Shaping a Minibinder Against a Cysteine Hydrolase

How does a small helical protein grip a site made mostly of loops, where acidic side chains lie beside nonpolar and aromatic ones? It has to cover the greasy surfaces without stranding polar groups that water would otherwise satisfy. That is the problem posed by this cysteine hydrolase from Saccharibacillus, whose sequence here may represent a single domain. All structures and effects on binding below come from computer modelling, not from experiment.

Target sequence: MGHRQGLLIVDVQNVMFDEQWPVYEGEEVVDRISGLLEQARAAEAPIVFIRHTEEEGPMVEGTEGWQIHEKLTPRPGETILQKTVPDSFHDTGLQSRLQELDVDRLVIVGMQTDYCINATTRRAAELGYRPILASDGHTTIDTDDETAPAIIERHNRELVEADVELRPASEIAF

Starting binder: MSKEERKELKKEITELLKELKKVDPELSRKFKREFVVASFAGEDADEMYEKLIDKIKKALEENQ

This is the structural model for those sequences.
């Protein structure tokens, strides 16, 4: 079993920041994630970026929309894993990489709250990684039936019931 | 739906959005947002892709 706390940054990609149709409070969430990233780097904590990648669609490898947001640019040597489904652990090598990095606790941030964050956070708990979800470090877009803030609040509440620890980004330390 | 069938639906959406952009760029961007959301939905996306194709085709017909 590992003993380090890692930072997992899920799908913070340019396509989510369309000028007319951005994720809810996207730049504010990116700023909070950037703060955590700076802390993790200063502490030499493990960092893993997940990038959603498609053979066809808005996130094809190499396109502008596929790139990670510039404020979160991975440094040489930092781990970047690609996924094709909501669960960041599914066929990505994430678990093997976390074991190599000696990680047993994950701070999770990113998007979208109701898809990749939900799936990844629940899976991390099931696998024993003791996830900490930054309560204000993930976001999403309105659906026809529910606003993004309501989706975020509901998922924060529900994930606590799934053995996920919830903390504001300002209360997370590396 | 098979992985190849899904890929072909996504290809069709991509091409339809390019066509819509020529006549109604704002609506094309709105439907592209729906495409992005569907891309994160995994297996639940298949119905979303089919509905999106119908919406884009209808919008193109209305712009003729």
């Amino acid at each position: 079993m590992g003993h380090r706390q890692g930072l997992l940054i899920v799908d913070v990609q340019n396509v989510m920041f369309d000028e007319q149709w951005p994720v809810y409070e996207g730049e504010e969430v990116v700023d909070r994630i950037s703060g955590l990233l700076e802390q993790a780097r200063a502490a030499e904590a493990p960092i893993v970026f997940i990038r959603h990648t498609e053979e066809e669609g808005p996130m094809v490898e190499g396109t502008e929309g596929w790139q990670i947001h510039e404020k979160l640019t991975p440094r040489p040597g930092e781990t970047i894993l690609q996924k094709t489904v909501p669960d960041s652990f599914h066929d990505t090598g994430l678990q093997s990489r976390l074991q190599e990095l000696d990680v047993d606790r994950l701070v999770i941030v990113g998007m979208q709250t109701d898809y990749c964050i939900n799936a990844t956070t629940r899976r991390a708990a099931e696998l024993g990684y003791r996830p900490i979800l930054a309560s204000d470090g993930h976001t999403t877009i309105d659906t026809d039936d529910e606003t993004a803030p309501a989706i975020i609040e509901r998922h924060n509440r529900e994930l606590v019931e799934a053995d996920v620890e919830l903390r504001p980004a300002s209360e997370i330390a590396f | 739906m098979s992985k190849e069938e899904r890929k072909e639906l996504k290809k069709e959406i991509t091409e339809l959005l390019k066509e819509l952009k020529k006549v109604d760029p704002e609506l094309s961007r709105k439907f592209k947002r729906e495409f992005v959301v569907a891309s994160f939905a995994g297996e639940d996306a298949d119905e979303m892709y089919e509905k999106l194709i119908d919406k884009i085709k209808k919008a193109l017909e209305e712009n003729q």

In the starting model, helix 1 of the 64-residue binder presents lysines to the target's acidic loop, E54 to E56. Helix 2 runs past target W21 and places F40 among target residues that include M16, Y115 and C116. Each trial mutates the best design so far, called the parent sequence, and is compared with it. Mutations always refer to the binder.

1. E26->R + K30->L leaves predicted binding essentially unchanged. Position 26 only grazes target Q20 and W21 with either side chain, and leucine rests against W21 as the lysine did. That contact seems to need only a stretch of hydrocarbon, which both residues supply. The parent sequence stays.

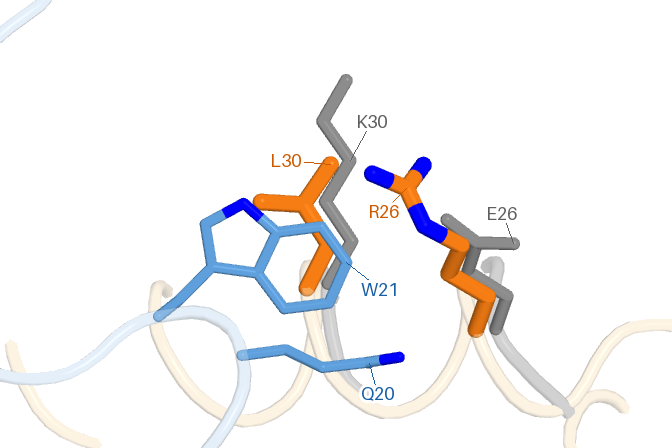
Binder mutations E26->R + K30->L beside target Q20 and W21, with old side chains in gray, new ones in orange and target residues in blue. Only one of the repeated predictions is pictured each time, with dashes for its possible hydrogen bonds; only those that persist from model to model count as bonds in the text.

2. With E26->L + V37->L, predicted affinity falls, and the pair is dropped. Position 26 remains marginal. On helix 2, V37 lay against target Y115 and I141, whereas the longer leucine reaches only I141. Binder R29 also trades its hydrogen bond to target Q20 for simple packing. Leucine may fit poorly at 37, though the two mutations cannot be separated.

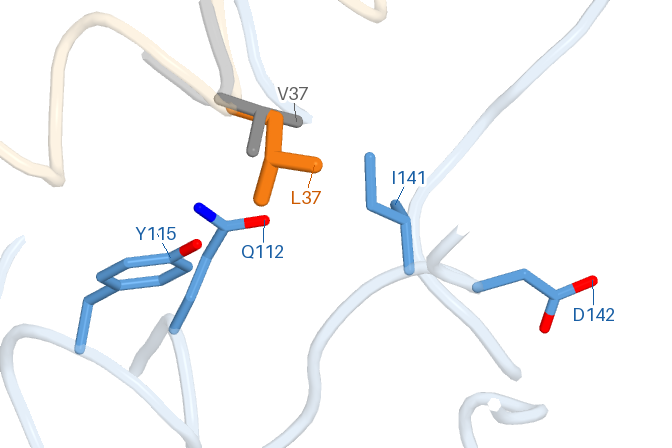
V37->L with target Q112, Y115, I141 and D142.

3. The R29->Q + A41->P variant is expected to be a weaker binder and is set aside. R29 formed a salt bridge with target D18 and a hydrogen bond to Q20, while glutamine contacts only D18, without the charge pairing. Proline still touches target Y115, but it lacks the amide hydrogen that a helix uses, and binder S39 loses its packing on target P58. Either mutation could be responsible.

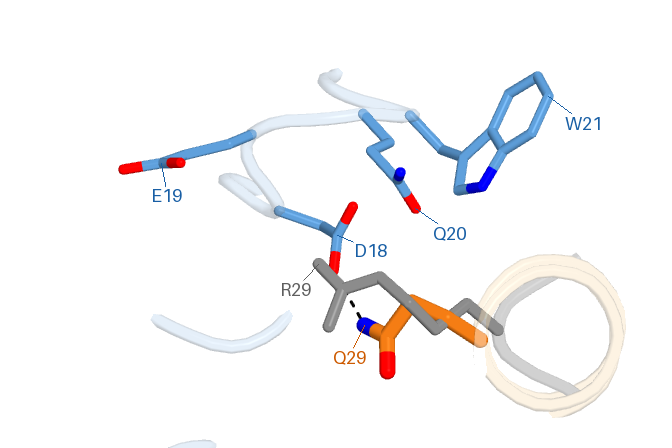
R29->Q with target D18, E19, Q20 and W21.

4. K11->N reduces predicted binding, so the lysine stays. K11, on helix 1, lies against target E56, which the shorter asparagine scarcely reaches. Because this mutation is made alone, the loss belongs to position 11, and side-chain length is a plausible reason.

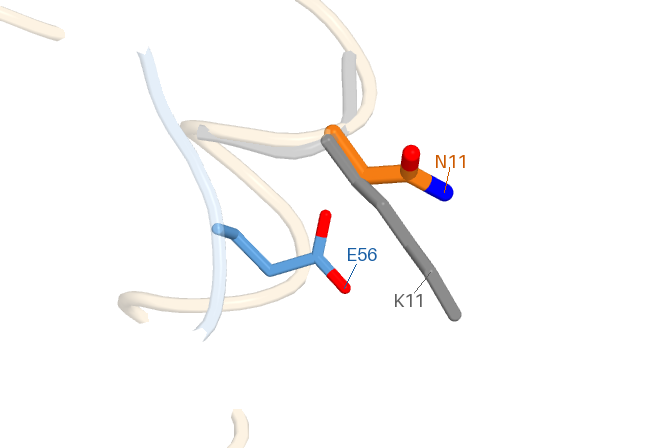
K11->N beside target E56.

5. For K3->Q + R29->I, predicted affinity holds about level. Binder position 3 gives up its salt bridge to target E55, and position 29 exchanges its polar bonds to target D18 and Q20 for packing on Q20. Binder K30 also slips off target W21. Exposed salt bridges often contribute little because water competes for both partners, which may explain the tolerance. The parent sequence is retained.

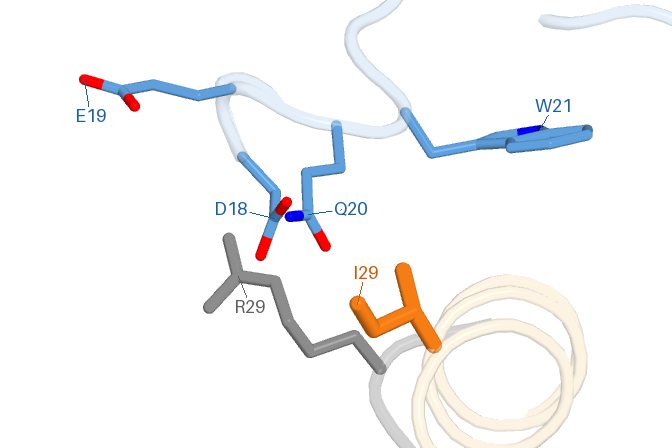
R29->I with target D18, E19, Q20 and W21.

6. F40->M makes no real difference to predicted binding and is not adopted. F40, late in helix 2, fills a pocket lined by target D11, M16, H52, M59, Q112, Y115 and C116. Methionine keeps all of these neighbours except H52. A large, flexible nonpolar side chain can apparently stand in for the aromatic ring.

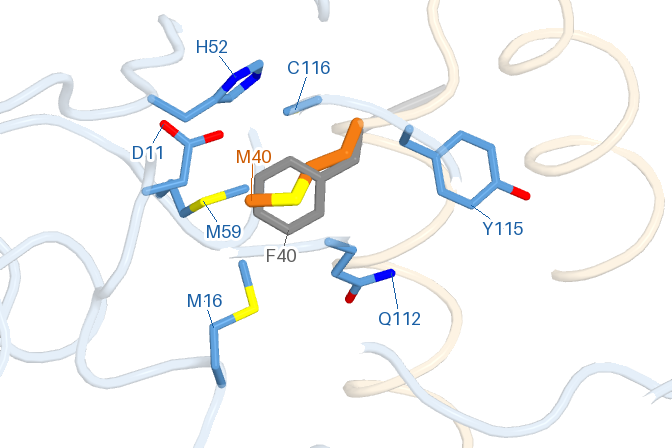
F40->M among target D11, M16, H52, M59, Q112, Y115 and C116.

7. R33->G + F35->K sends predicted affinity sharply down, and both are discarded. R33 covered target W21 and I141, but glycine hardly touches W21 and tends to destabilize a helix. F35 lay on target G57 and P58, where lysine finds no lasting contact. Binder V36 and S39 lose P58 as well, and K11 loses target E56. A new salt bridge from binder K55 to target D144 does not compensate. Stripping packing surface from both positions is the likely cause.

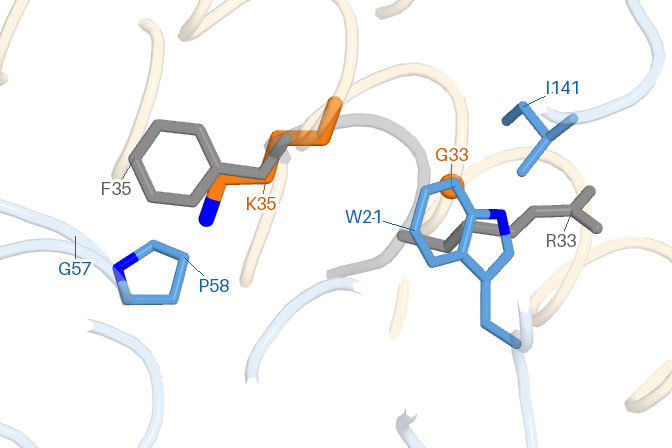
R33->G + F35->K with target W21, G57, P58 and I141.

8. Predicted binding is about the same after K3->Y + Y49->F, so the parent sequence stands. Tyrosine replaces the salt bridge to target E55 with a hydrogen bond and packing. On helix 3, removing the hydroxyl of Y49 ends a faint contact with target E54. Binder K10 loses its bond to the backbone of target E56, and F40 loses target Q112 and Y115. The contacts do not explain why these losses cost so little.

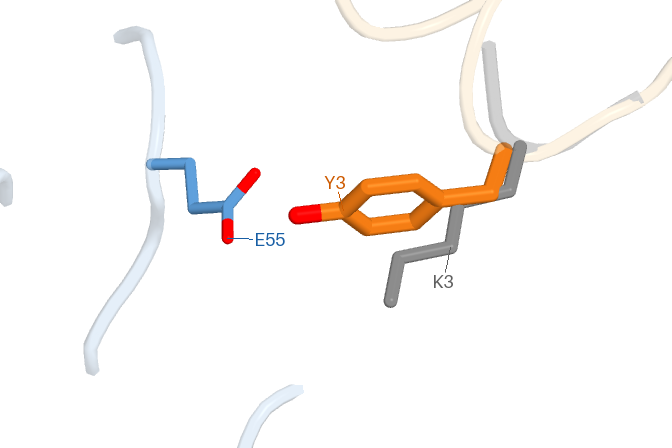
K3->Y beside target E55.

9. V37->S raises predicted affinity. Serine gives up valine's packing on target Y115 and I141 and forms a hydrogen bond to target Q112. Binder R33 now bonds to Q112 too, and binder K55 pairs with target D144. Taken with the leucine in trial 2, this suggests that position 37 favors a small polar group over nonpolar bulk. The variant becomes the parent sequence.

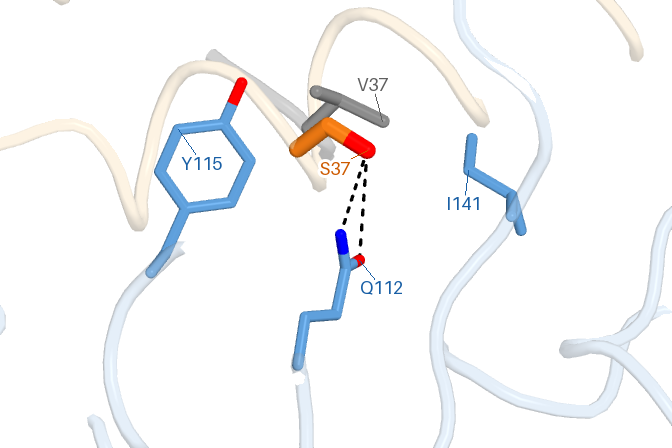
V37->S with target Q112, Y115 and I141.

10. K3->L has no appreciable effect on predicted binding and is not kept. The salt bridge to target E55 disappears, and leucine makes no steady contact in its place. This single mutation supports what trial 5 suggested: the charge at the start of helix 1 appears dispensable.

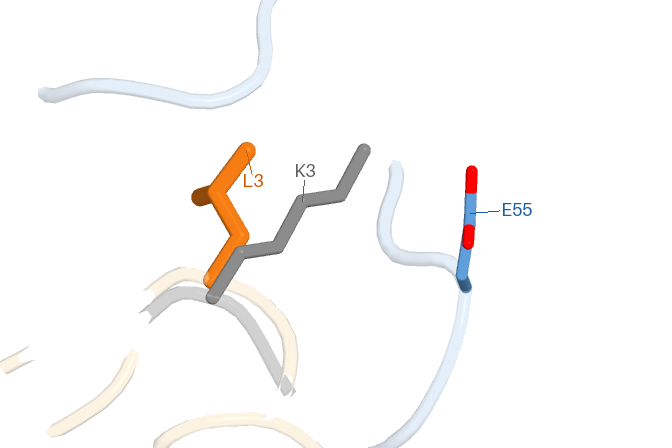
K3->L near target E55.

11. F35->L + V36->P is expected to give a much weaker binder and is rejected. Leucine keeps target P58 but loses G57, whose lack of a side chain leaves backbone open to a flat ring. Proline retains valine's contacts with target V15, M16 and P58, yet it probably strains helix 2. Binder R33 shifts its hydrogen bond from target Q112 to the backbone of M16, consistent with a disturbed fit. The share due to each mutation is unknown.

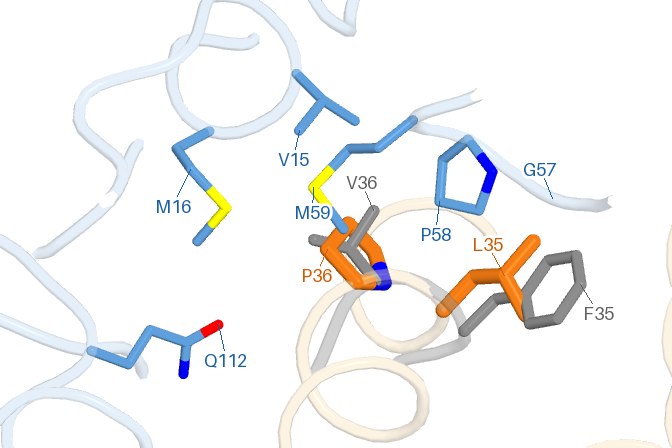
F35->L + V36->P with target V15, M16, G57 and P58.

12. K3->R leaves predicted affinity where it was. Arginine forms the same salt bridge to target E55 as lysine, so one positive group simply replaces another at an undemanding position. The parent sequence does not change.

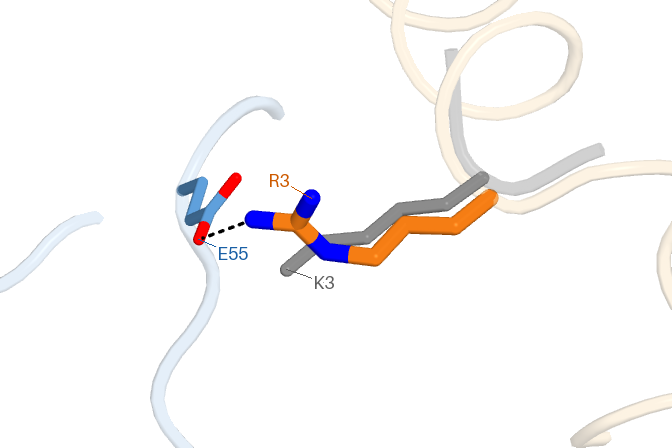
K3->R beside target E55.

13. With K7->R + R33->M, predicted binding is improved. Arginine at 7 preserves the salt bridge to target E55. Methionine at 33 loses the hydrogen bond to target Q112 but keeps the packing on target M16, W21 and I141. Binder E26 gains a backbone hydrogen bond with W21, and R29 adds packing on target D18. Methionine may cover this nonpolar patch without the cost of partly burying a charge, although neither mutation is tested alone. Both enter the parent sequence.

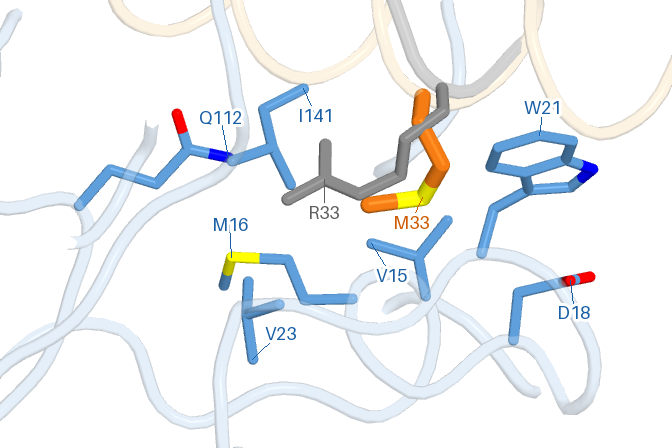
R33->M with surrounding target residues, including M16, W21, Q112 and I141.

14. Combining K3->R + F40->M yields no clear change in predicted affinity, and neither is carried forward. K3 has no steady target contact in the current parent sequence, and arginine restores the salt bridge to target E55. Methionine again fills the pocket while missing target H52. Both results echo the single mutations in trials 6 and 12.

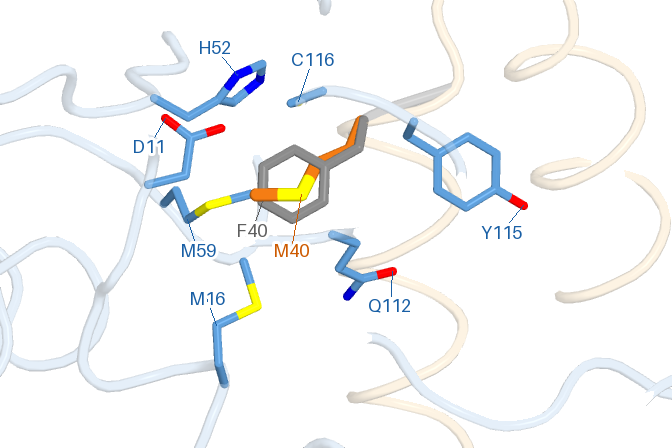
F40->M among target D11, M16, H52, M59, Q112, Y115 and C116.

15. Predicted affinity drops with T14->H + R29->Y, so the parent sequence is kept. T14 by now only brushes target E56, and histidine makes no lasting contact. Tyrosine spreads over target D18, Q20 and W21 but gives up the salt bridge to D18. Since trial 5 tolerated losing that bridge, charge alone is an incomplete explanation. Either ring might be an awkward fit, but the contacts do not settle it.

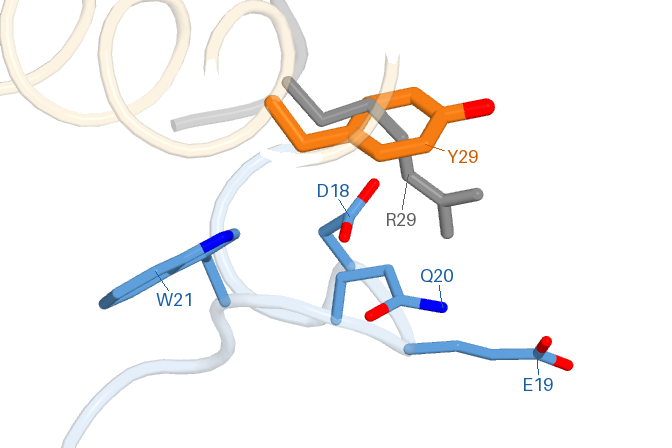
R29->Y with target D18, E19, Q20 and W21.

16. E26->Y + F40->N greatly reduces predicted binding and is abandoned. Tyrosine keeps the backbone bond with target W21 and adds packing on Q20 and W21. Asparagine bonds to target Q112 and still touches Y115 and C116, but it no longer reaches D11, M16, H52 or M59. Binder S37 and S39 pick up packing on target Y115 and P58, respectively. Given that methionine is tolerated at 40, an underfilled pocket is the likeliest cause, though Y26 may contribute.

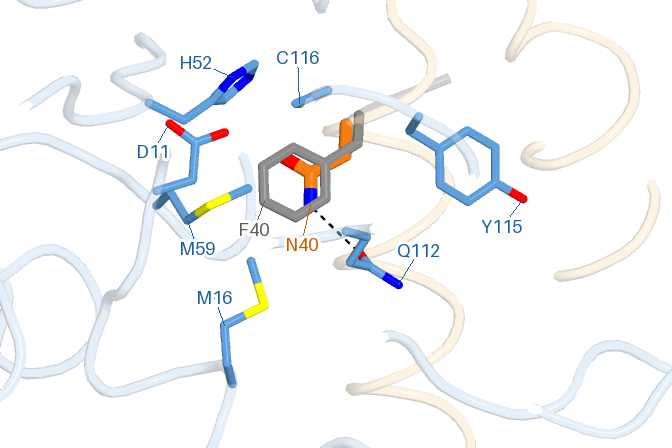
F40->N among target D11, M16, H52, M59, Q112, Y115 and C116.

17. The K11->E + T14->S variant is expected to bind about as well as the parent sequence, which stays in place. Glutamate brings a negative charge close to target E56 yet still packs against it, and serine remains as peripheral as threonine. Set beside the asparagine of trial 4, this hints that reach matters more than charge at position 11.

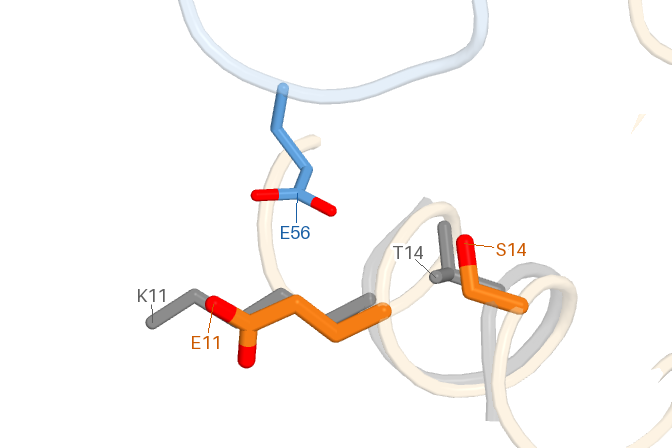
K11->E + T14->S beside target E56.

18. K10->R + A41->I lowers predicted affinity steeply and is not retained. Arginine keeps lysine's packing and backbone hydrogen bond at target E56 but loses the salt bridge to E54. Isoleucine contacts target Y115 as alanine did, though its branched bulk may crowd the spot beside binder F40. A regained hydrogen bond from binder R29 to target Q20 does not offset the loss, which could come from either mutation.

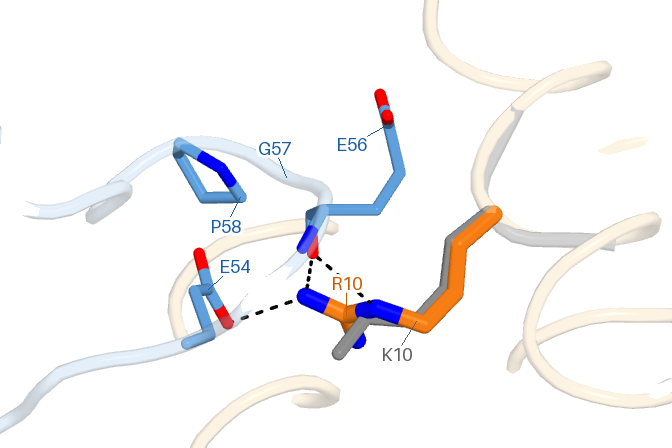
K10->R with target E54, E56, G57 and P58.

19. K3->R, now alone on the current parent sequence, leaves predicted binding unchanged and is not adopted. Arginine makes a salt bridge to target E55 where lysine had no steady contact. Binder R7 already pairs with that glutamate, so another positive partner may have little to add.

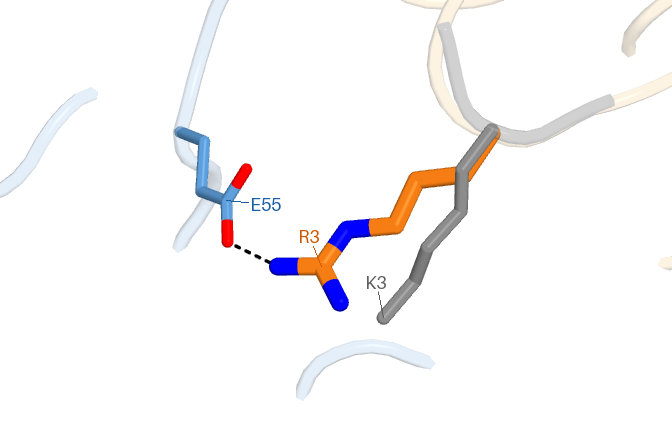
K3->R near target E55.

The best design is the parent sequence established in trial 13, carrying K7->R + R33->M + V37->S. It is predicted to bind far more strongly than the starting design, and its interface is modelled with confidence.

Final binder: MSKEERRELKKEITELLKELKKVDPELSRKFKMEFVSASFAGEDADEMYEKLIDKIKKALEENQ

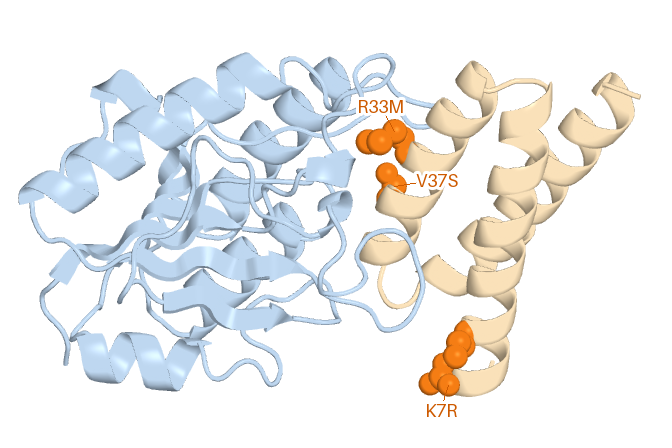
The final complex, with the target in pale blue, the binder in pale orange and side chains that differ from the start as orange spheres.

The predictions favor an interface carried by helix 2. Position 40 calls for a large nonpolar side chain, phenylalanine or methionine, in the pocket around target M16, M59, Y115 and C116. Methionine suits position 33 against target M16, W21 and I141, while F35 and V36 cover the surfaces around target P58 and V15. Among these nonpolar contacts, the clearest single gain comes from a small hydrogen-bonding serine at 37, facing target Q112. Binder S39 adds bonds to target H52 and E54, though it is never varied.

Along the target's acidic loop, the predictions favor keeping K10, a positive residue at 7 and a long side chain at 11, whereas position 3 accepts varied chemistry. They argue against shortening position 11 and, less firmly because the evidence comes from paired mutations, against prolines in helix 2, glycine at 33, replacing F35, added bulk at 37 or 41, and a small polar residue at 40.